# A nanobody against an XRE family regulator

The surface covered by this nanobody was a patch of two helices and the loops that follow them, with aliphatic side chains lying beside polar groups and exposed backbone. It belonged to a DNA-binding XRE family transcriptional regulator from Phyllobacteriaceae.

Target sequence: MRLRSVFARNLRLLRQATGLSQEQLADLAGLDRNYVGKLEREENSPTVDTLEVLALALQVDVEKLIRRNGP

Starting nanobody: DVQLVESGGGLVQPGGSLRLSCAASGFRFSDYNMGWFRQAPGKEREFIGAILKGGGKTFYAVSEWGRFTISRDNSKNTLYLQMNSLRPEDTAVYYCAANRRRALVQAKFYDYWGQGTLVTVSS

Predicted starting complex, target first:
């Protein structure tokens, strides 16, 4: 599985575990309101800085976002 | 005039504890989310955690989970950071900041900043 697909899957699972919508997570992380949706649909590849702000907003270690066998 | 004034910094041995305070004036403290950031020499300002207005829900950077506790007292217009199990890598200037918006984890979204208090963790 491509790393982008691993990330998109893990982002969705971690976000859903928090109960946040795509827009709410983007808002909390200070990202464009549509960007989390684009990431989860694999339309964009995140920068390293994007991984960091998402991990902070989700309150997880950043490695969970790219962990191949689940978050 | 808006002011945020941090206090409680100082020298502490590894494993020790410190409680930082941030006294707020010149704005309606209860209407703001509050955050703690730190900046070590030669490094970028780093998010530590935040506490929301209203119910006081907290958010922490994962590296600080279990060691640091953020609280607020709206009746005293004061934000607190309790730091336990301190390590040399916690040496930094600690800043409080106020943010009326929902974007809590990035420094650029905070409207008001204190001047900082130095914490040095050294044996």
């Amino acid at each position: 599985m491509r790393l982008r697909s691993v990330f998109a899957r893990n982002l969705r699972l971690l976000r859903q575990a928090t109960g946040l919508s795509q827009e709410q997570l983007a808002d909390l992380a200070g990202l464009d309101r549509n960007y989390v949706g684009k990431l989860e649909r694999e339309e964009n590849s995140p920068t390293v800085d994007t991984l960091e702000v998402l991990a902070l907003a989700l309150q997880v270690d950043v490695e969970k976002l790219i962990r191949r066998n689940g978050p | 005039d808006v002011q945020l004034v941090e206090s409680g910094g100082g020298l502490v041995q590894p494993g020790g504890s410190l409680r930082l305070s941030c006294a707020a004036s010149g704005f309606r403290f209860s209407d703001y989310n509050m955050g703690w950031f730190r900046q070590a020499p030669g490094k970028e300002r780093e998010f530590i955690g935040a506490i929301l207005k209203g119910g006081g829900k907290t958010f922490y950077a994962v590296s600080e989970w279990g060691r640091f506790t953020i609280s607020r007292d709206n009746s005293k217009n004061t934000l607190y950071l309790q730091m336990n199990s301190l390590r040399p890598e916690d040496t930094a200037v600690y800043y409080c900041a106020a943010n009326r918006r929902r974007a809590l984890v990035q420094a650029k979204f905070y409207d008001y900043w204190g001047q900082g208090t130095l914490v040095t963790v050294s044996s």

Nothing was measured in a lab: every structure was predicted, and every effect was judged by a computed interface score. Each round was compared with the reference, the best design up to that point. Numbering runs sequentially along each chain, without an antibody scheme.

## CDR3 and the two helices

Round 1 changed the binder's phenylalanine 59 to proline and valine 105 to isoleucine. Phe59, in CDR2, had rested on target Leu28 and Gln59, and Val105, in CDR3, on target Ala29, Val53, Leu56 and Ala57. The pair was inferior by the score and gave no reliable pose. Either proline's backbone constraint or isoleucine's extra bulk could have been responsible.

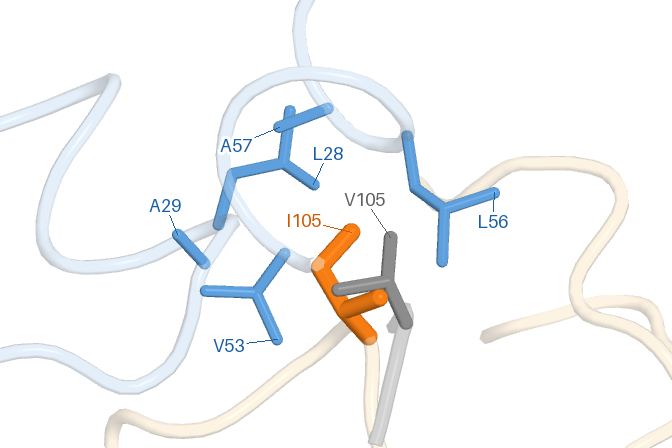
Valine 105 to isoleucine near target Ala29, Val53 and Leu56, with the old side chain gray, the new one orange and target residues blue. Throughout, dashed lines are the polar contacts of just the one model drawn; the text counts only contacts that most of the models share.

Round 2 combined arginine 102 to tyrosine with valine 105 to leucine. In CDR3, Arg102 had lain against target Asp27, while Val105 spanned both helices. By the score, this variant was far inferior. It could not be placed with confidence, and the two effects could not be separated.

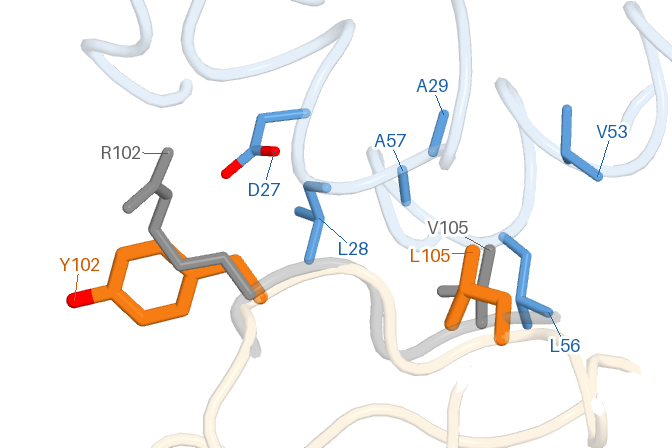
Valine 105 to leucine and arginine 102 to tyrosine, near target Asp27, Val53 and Leu56.

Round 3 took CDR3 glutamine 106 to leucine. The glutamine had hydrogen-bonded to the backbone of target Ala29 and touched Val53. Leucine proved inferior by the score, with no dependable pose, plausibly because a hydrocarbon side chain cannot supply that bond.

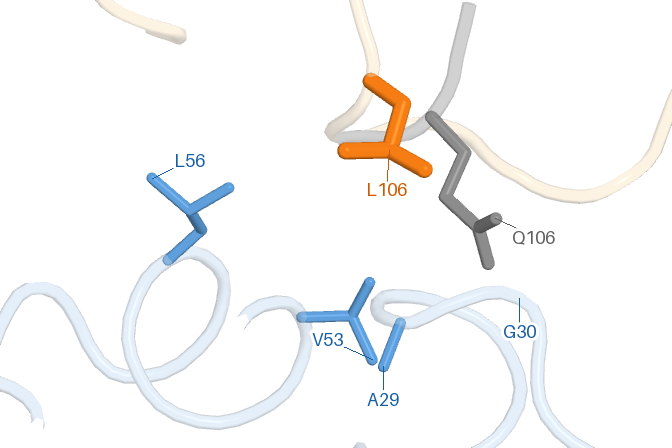
Glutamine 106 to leucine beside target Ala29, Gly30 and Val53.

Round 4 changed CDR3 leucine 104 to isoleucine. Leu104 had met target Leu28 through both packing and a backbone-to-backbone hydrogen bond. The variant was superior by the score and became the reference. Ile104 kept both interactions. In the framework, Trp65 gained target Val60, while Val62 left target Gln59 and Val60, so the altered branching may have helped by reseating the binder.

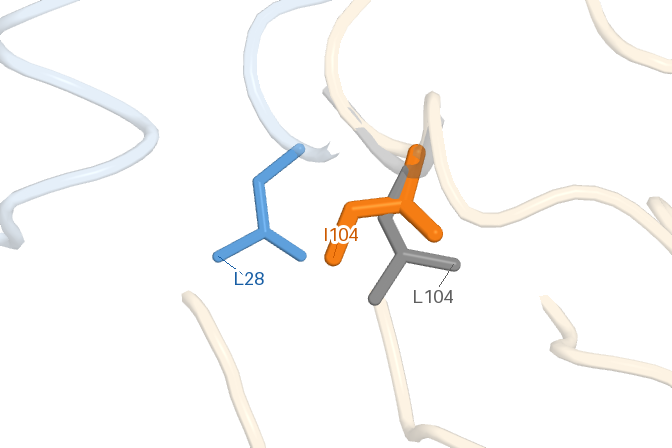
Leucine 104 to isoleucine against target Leu28.

## Around target Asp27 and Gly30

In round 5 the mutation was alanine 103 to valine, at a CDR3 residue whose backbone had bonded to that of target Asp27. The result was inferior by the score. Val103 touched target Asp27 and Gly30, but the backbone bonds of binder residues 103 and 104 vanished, as did some packing by Trp65 and Val105. Branching at the beta carbon, next to the backbone, probably disturbed the loop.

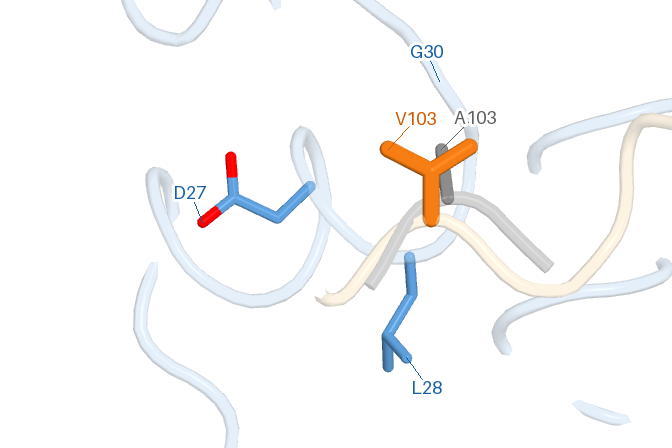
Alanine 103 to valine near target Asp27, Leu28 and Gly30.

Round 6 paired asparagine 99 to threonine with alanine 103 to arginine. Asn99, also in CDR3, had made no consistent target contact, and Ala103 had its backbone bond. Superior by the score, the pair was carried forward. Arg103 formed a salt bridge with target Asp27, packed against Asp27 and Gly30, and bonded to the backbone of Gly30 and Leu31, although binder Val62 and Arg102 lost some packing. Thr99 found no steady partner, so arginine seemed the likelier cause, but it was not tested alone.

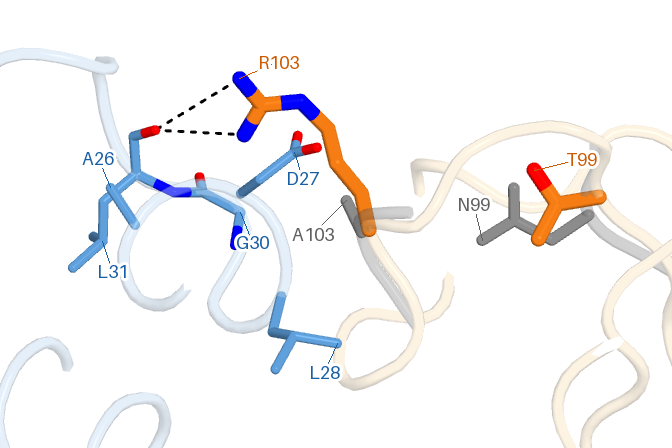
Alanine 103 to arginine and asparagine 99 to threonine, with target Asp27, Gly30 and Leu31.

Round 7 changed phenylalanine 59 to methionine and arginine 102 to phenylalanine. Phe59 had covered target Leu28 and Gln59, whereas Arg102 only grazed Asp27 and Leu28. This design was far inferior by the score and lacked a credible pose. Losing the ring at 59 or the charge at 102 may have mattered.

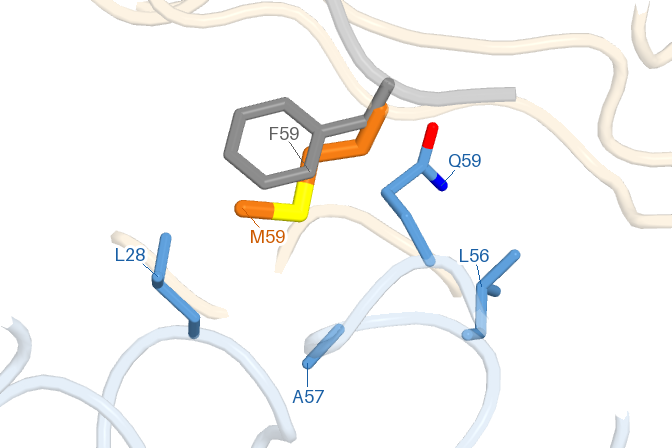
Phenylalanine 59 to methionine near target Leu28 and Gln59.

Round 8 took arginine 103 to histidine, replacing the salt-bridge partner of target Asp27. By the score, histidine was inferior. It still touched target Asp27 and Gly30 and bonded to the Asp27 backbone. Being shorter and mostly neutral, it apparently could not replace arginine's salt bridge or its bonds to the target loop.

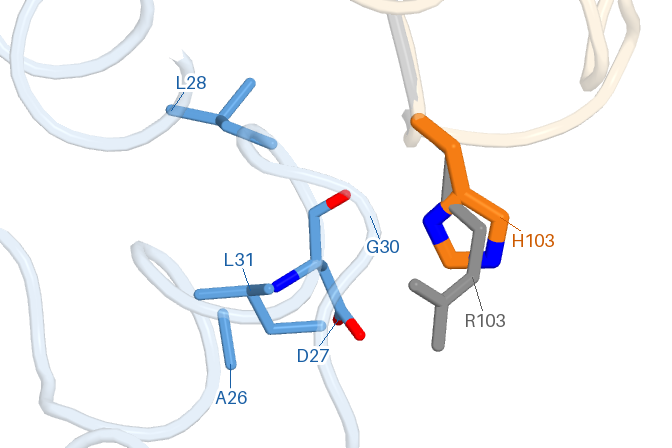
Arginine 103 to histidine beside target Asp27, Gly30 and Leu31.

## CDR1 and the binder's polar contacts

Round 9 changed the binder's arginine 28 to threonine, at a CDR1 position with no lasting target contact. The variant was about level by the score, and the reference stood. Thr28 also stayed clear, which probably explained the tolerance, though framework Val62 regained contact with target Asp61.

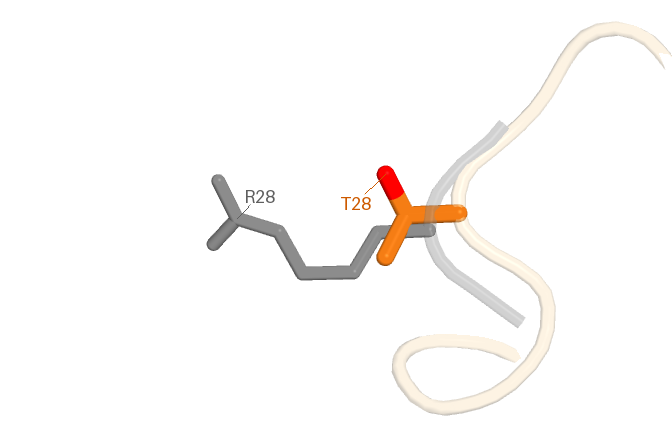
Binder arginine 28 to threonine, with no target residue near enough to draw.

Round 10 joined phenylalanine 59 to methionine with arginine 103 to glutamate. The old residues had engaged target Leu28 and Gln59, and Asp27, Gly30 and Leu31, respectively. The combination came out far inferior by the score, its placement uncertain. Glutamate may have been repelled by target Asp27, but methionine's share was unknown.

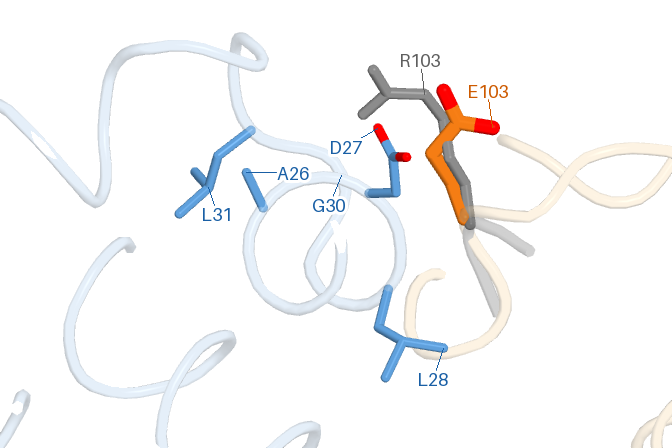
Arginine 103 to glutamate near target Asp27, Gly30 and Leu31.

Round 11 took glutamine 106 to tyrosine. In this reference, Gln106 bonded to the backbone of both target Ala29 and Gly30 and leaned on Val53. Tyrosine was far inferior by the score, and no trustworthy pose emerged. Its rigid ring probably could not reproduce the amide's bonding geometry.

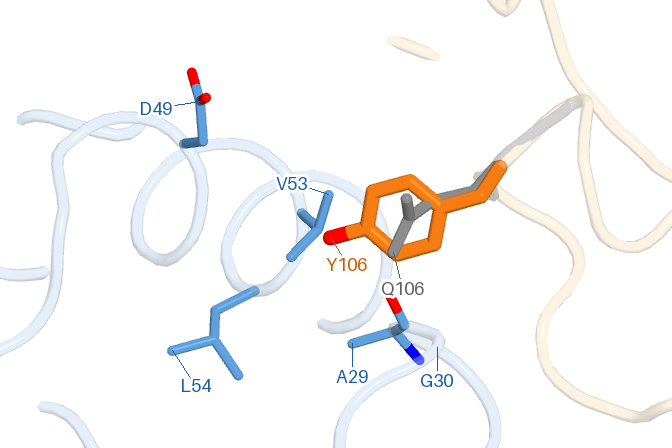
Glutamine 106 to tyrosine, overlaid on the reference pose near target Ala29, Gly30 and Val53.

Round 12 changed arginine 103 to serine, at the residue linked to target Asp27, Gly30 and Leu31. Serine was superior by the score and entered the reference. It hydrogen-bonded to both the backbone and side chain of target Asp27, while binder Ile104 lost its backbone bond to target Leu28. The contacts alone did not explain the gain; perhaps a small polar residue fitted with less strain.

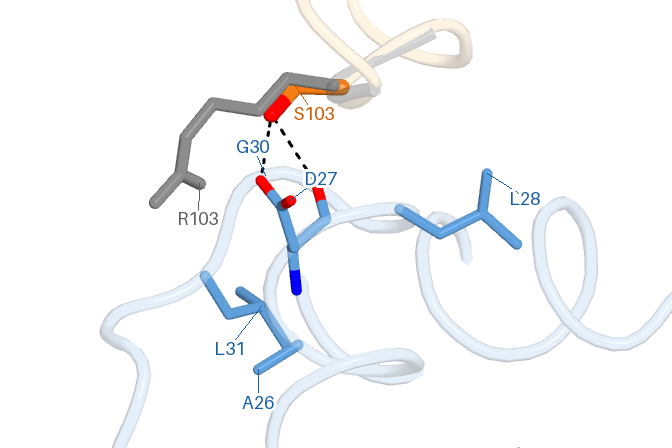
Arginine 103 to serine beside target Asp27, Gly30 and Leu31.

## The hydrophobic patch and its rim

Round 13 combined serine 103 to asparagine with valine 105 to leucine. Ser103 had bonded to target Asp27, and Val105 had nestled among Ala29, Val53 and Leu56. By the score, the pair was far inferior. Asn103 preserved serine's bonds, but Leu105 left target Ala29 and Val53 and lay on Leu28, Leu56 and Ala57. That shift suggested, without proving, that leucine was too large for valine's place.

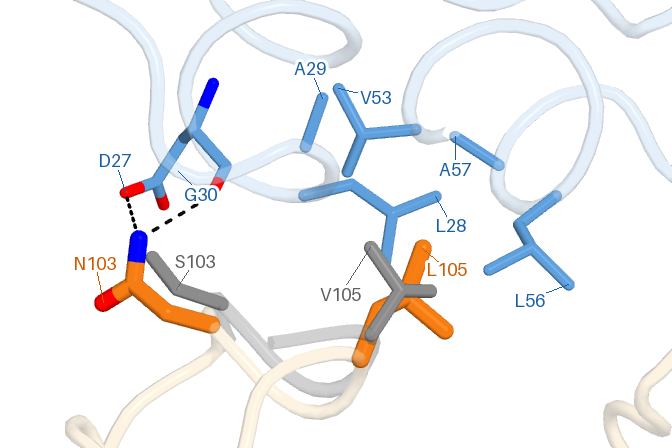
Valine 105 to leucine and serine 103 to asparagine, with target Asp27, Val53 and Leu56.

Round 14 changed serine 103 to arginine and valine 105 to tyrosine, again at the contacts with target Asp27 and the two helices. The outcome was far inferior by the score, with no convincing pose. Arginine had already ranked below serine, and crowding by tyrosine may have added to the cost.

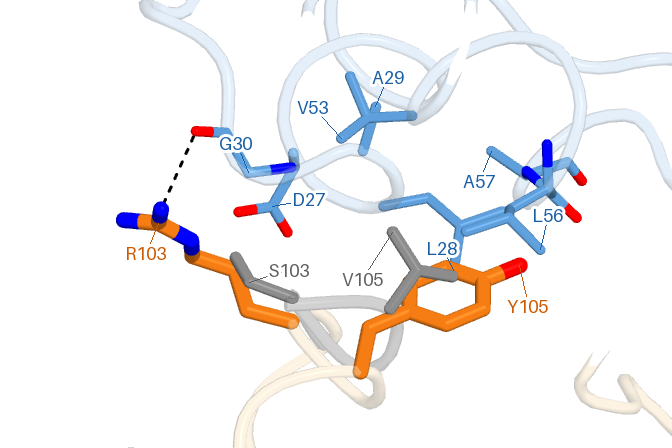
Valine 105 to tyrosine and serine 103 to arginine, near target Asp27, Ala29 and Val53.

Round 15 took phenylalanine 59 to histidine, exchanging the ring over target Leu28 and Gln59. The two were comparable by the score, so Phe59 stayed. His59 kept those contacts, reached target Ala57 and bonded to the Leu56 backbone, while binder Val105 lost target Val53. Either flat ring seemed to serve.

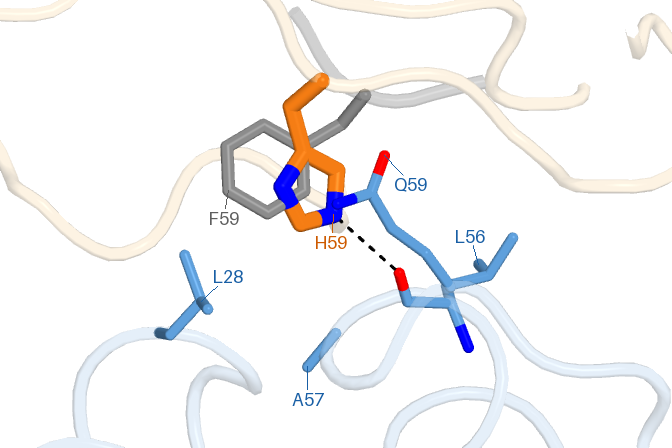
Phenylalanine 59 to histidine among target Leu28, Leu56, Ala57 and Gln59.

## The turn from target Asp27 to Gly30

Round 16 changed serine 103 to threonine, adding a methyl group to the partner of target Asp27. This left the design far inferior by the score. Thr103 bonded to the Asp27 backbone and touched target Gly30, but missed the Asp27 side chain. As with valine, beta branching appeared to suit this position poorly.

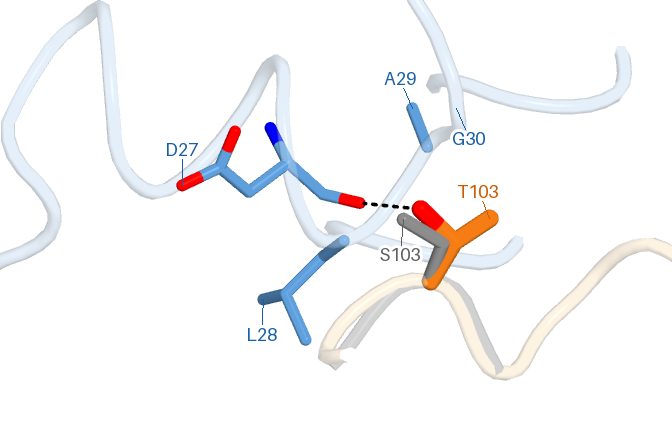
Serine 103 to threonine near target Asp27 and Gly30.

Round 17 tried glutamine 106 to tyrosine in the Ser103 reference, where the glutamine still contacted target Ala29, Gly30 and Val53. Once more it was far inferior by the score and had no reliable pose, supporting a need for the amide's bonds to the target backbone.

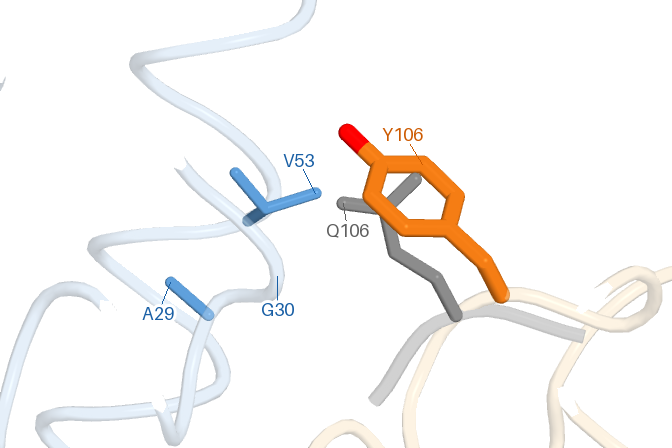
Glutamine 106 to tyrosine beside target Ala29, Gly30 and Val53.

Round 18 paired leucine 52 to phenylalanine with serine 103 to alanine. Leu52, in CDR2, had no regular target partner, and Ser103 had bonded to Asp27. The variant was inferior by the score. Both new residues merely brushed the target; elsewhere, binder Phe59 and Val62 gained packing and Val105 lost target Val53. The missing hydroxyl was a plausible cause, though Phe52 could not be excluded.

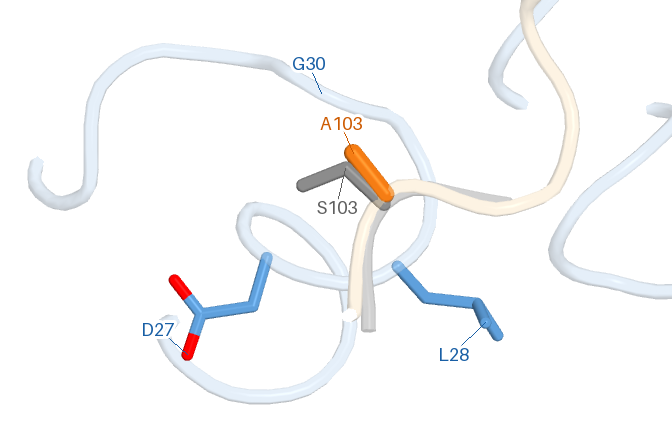
Serine 103 to alanine near target Asp27, Leu28 and Gly30.

Round 19 changed arginine 102 to proline, where arginine had only skimmed target Asp27 and Leu28. The variant was roughly equal by the score and was not kept. Pro102 rested on Asp27, and binder Ser103 lost its bond to that side chain, suggesting that the bond was dispensable or offset by the new packing.

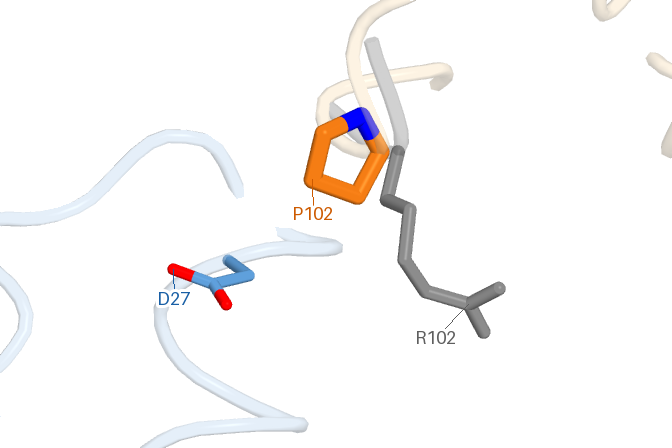
Arginine 102 to proline beside target Asp27.

## The whole interface

The best design came from round 12 and was far superior to the start by the score. Its net mutations were asparagine 99 to threonine, alanine 103 to serine and leucine 104 to isoleucine.

Final nanobody: DVQLVESGGGLVQPGGSLRLSCAASGFRFSDYNMGWFRQAPGKEREFIGAILKGGGKTFYAVSEWGRFTISRDNSKNTLYLQMNSLRPEDTAVYYCAATRRRSIVQAKFYDYWGQGTLVTVSS

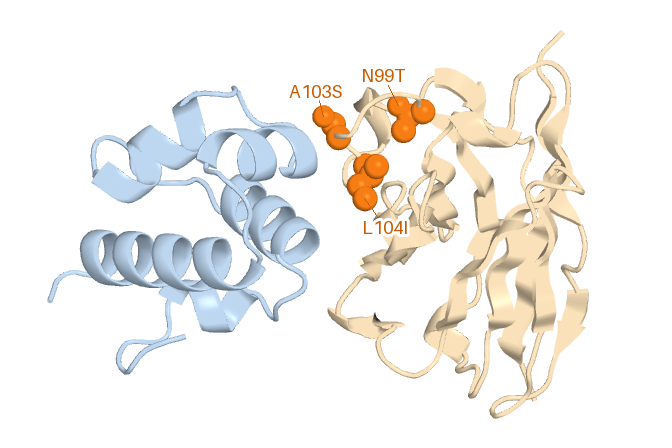
The final complex, with the target pale blue, the binder pale orange and side chains that differ from the start as orange spheres.

The predictions favored a closely fitted CDR3: small, polar serine at 103 against target Asp27, isoleucine at 104 on Leu28, compact valine at 105 between the helices, and glutamine at 106 bonding to the backbone of Ala29 and Gly30. At binder position 59, phenylalanine and histidine served about equally. Binder Phe47, Tyr60, Val62 and Trp65 met the target between Leu56 and Asp61, and Phe109 covered target Gly30, though none of these was varied.

For predicted binding, the things to avoid were beta branching at binder position 103 and leucine or tyrosine at 106. Larger residues at 105, loss of the aromatic ring at 59 and a negative charge at 103 also looked unfavorable, but each was seen only alongside another mutation.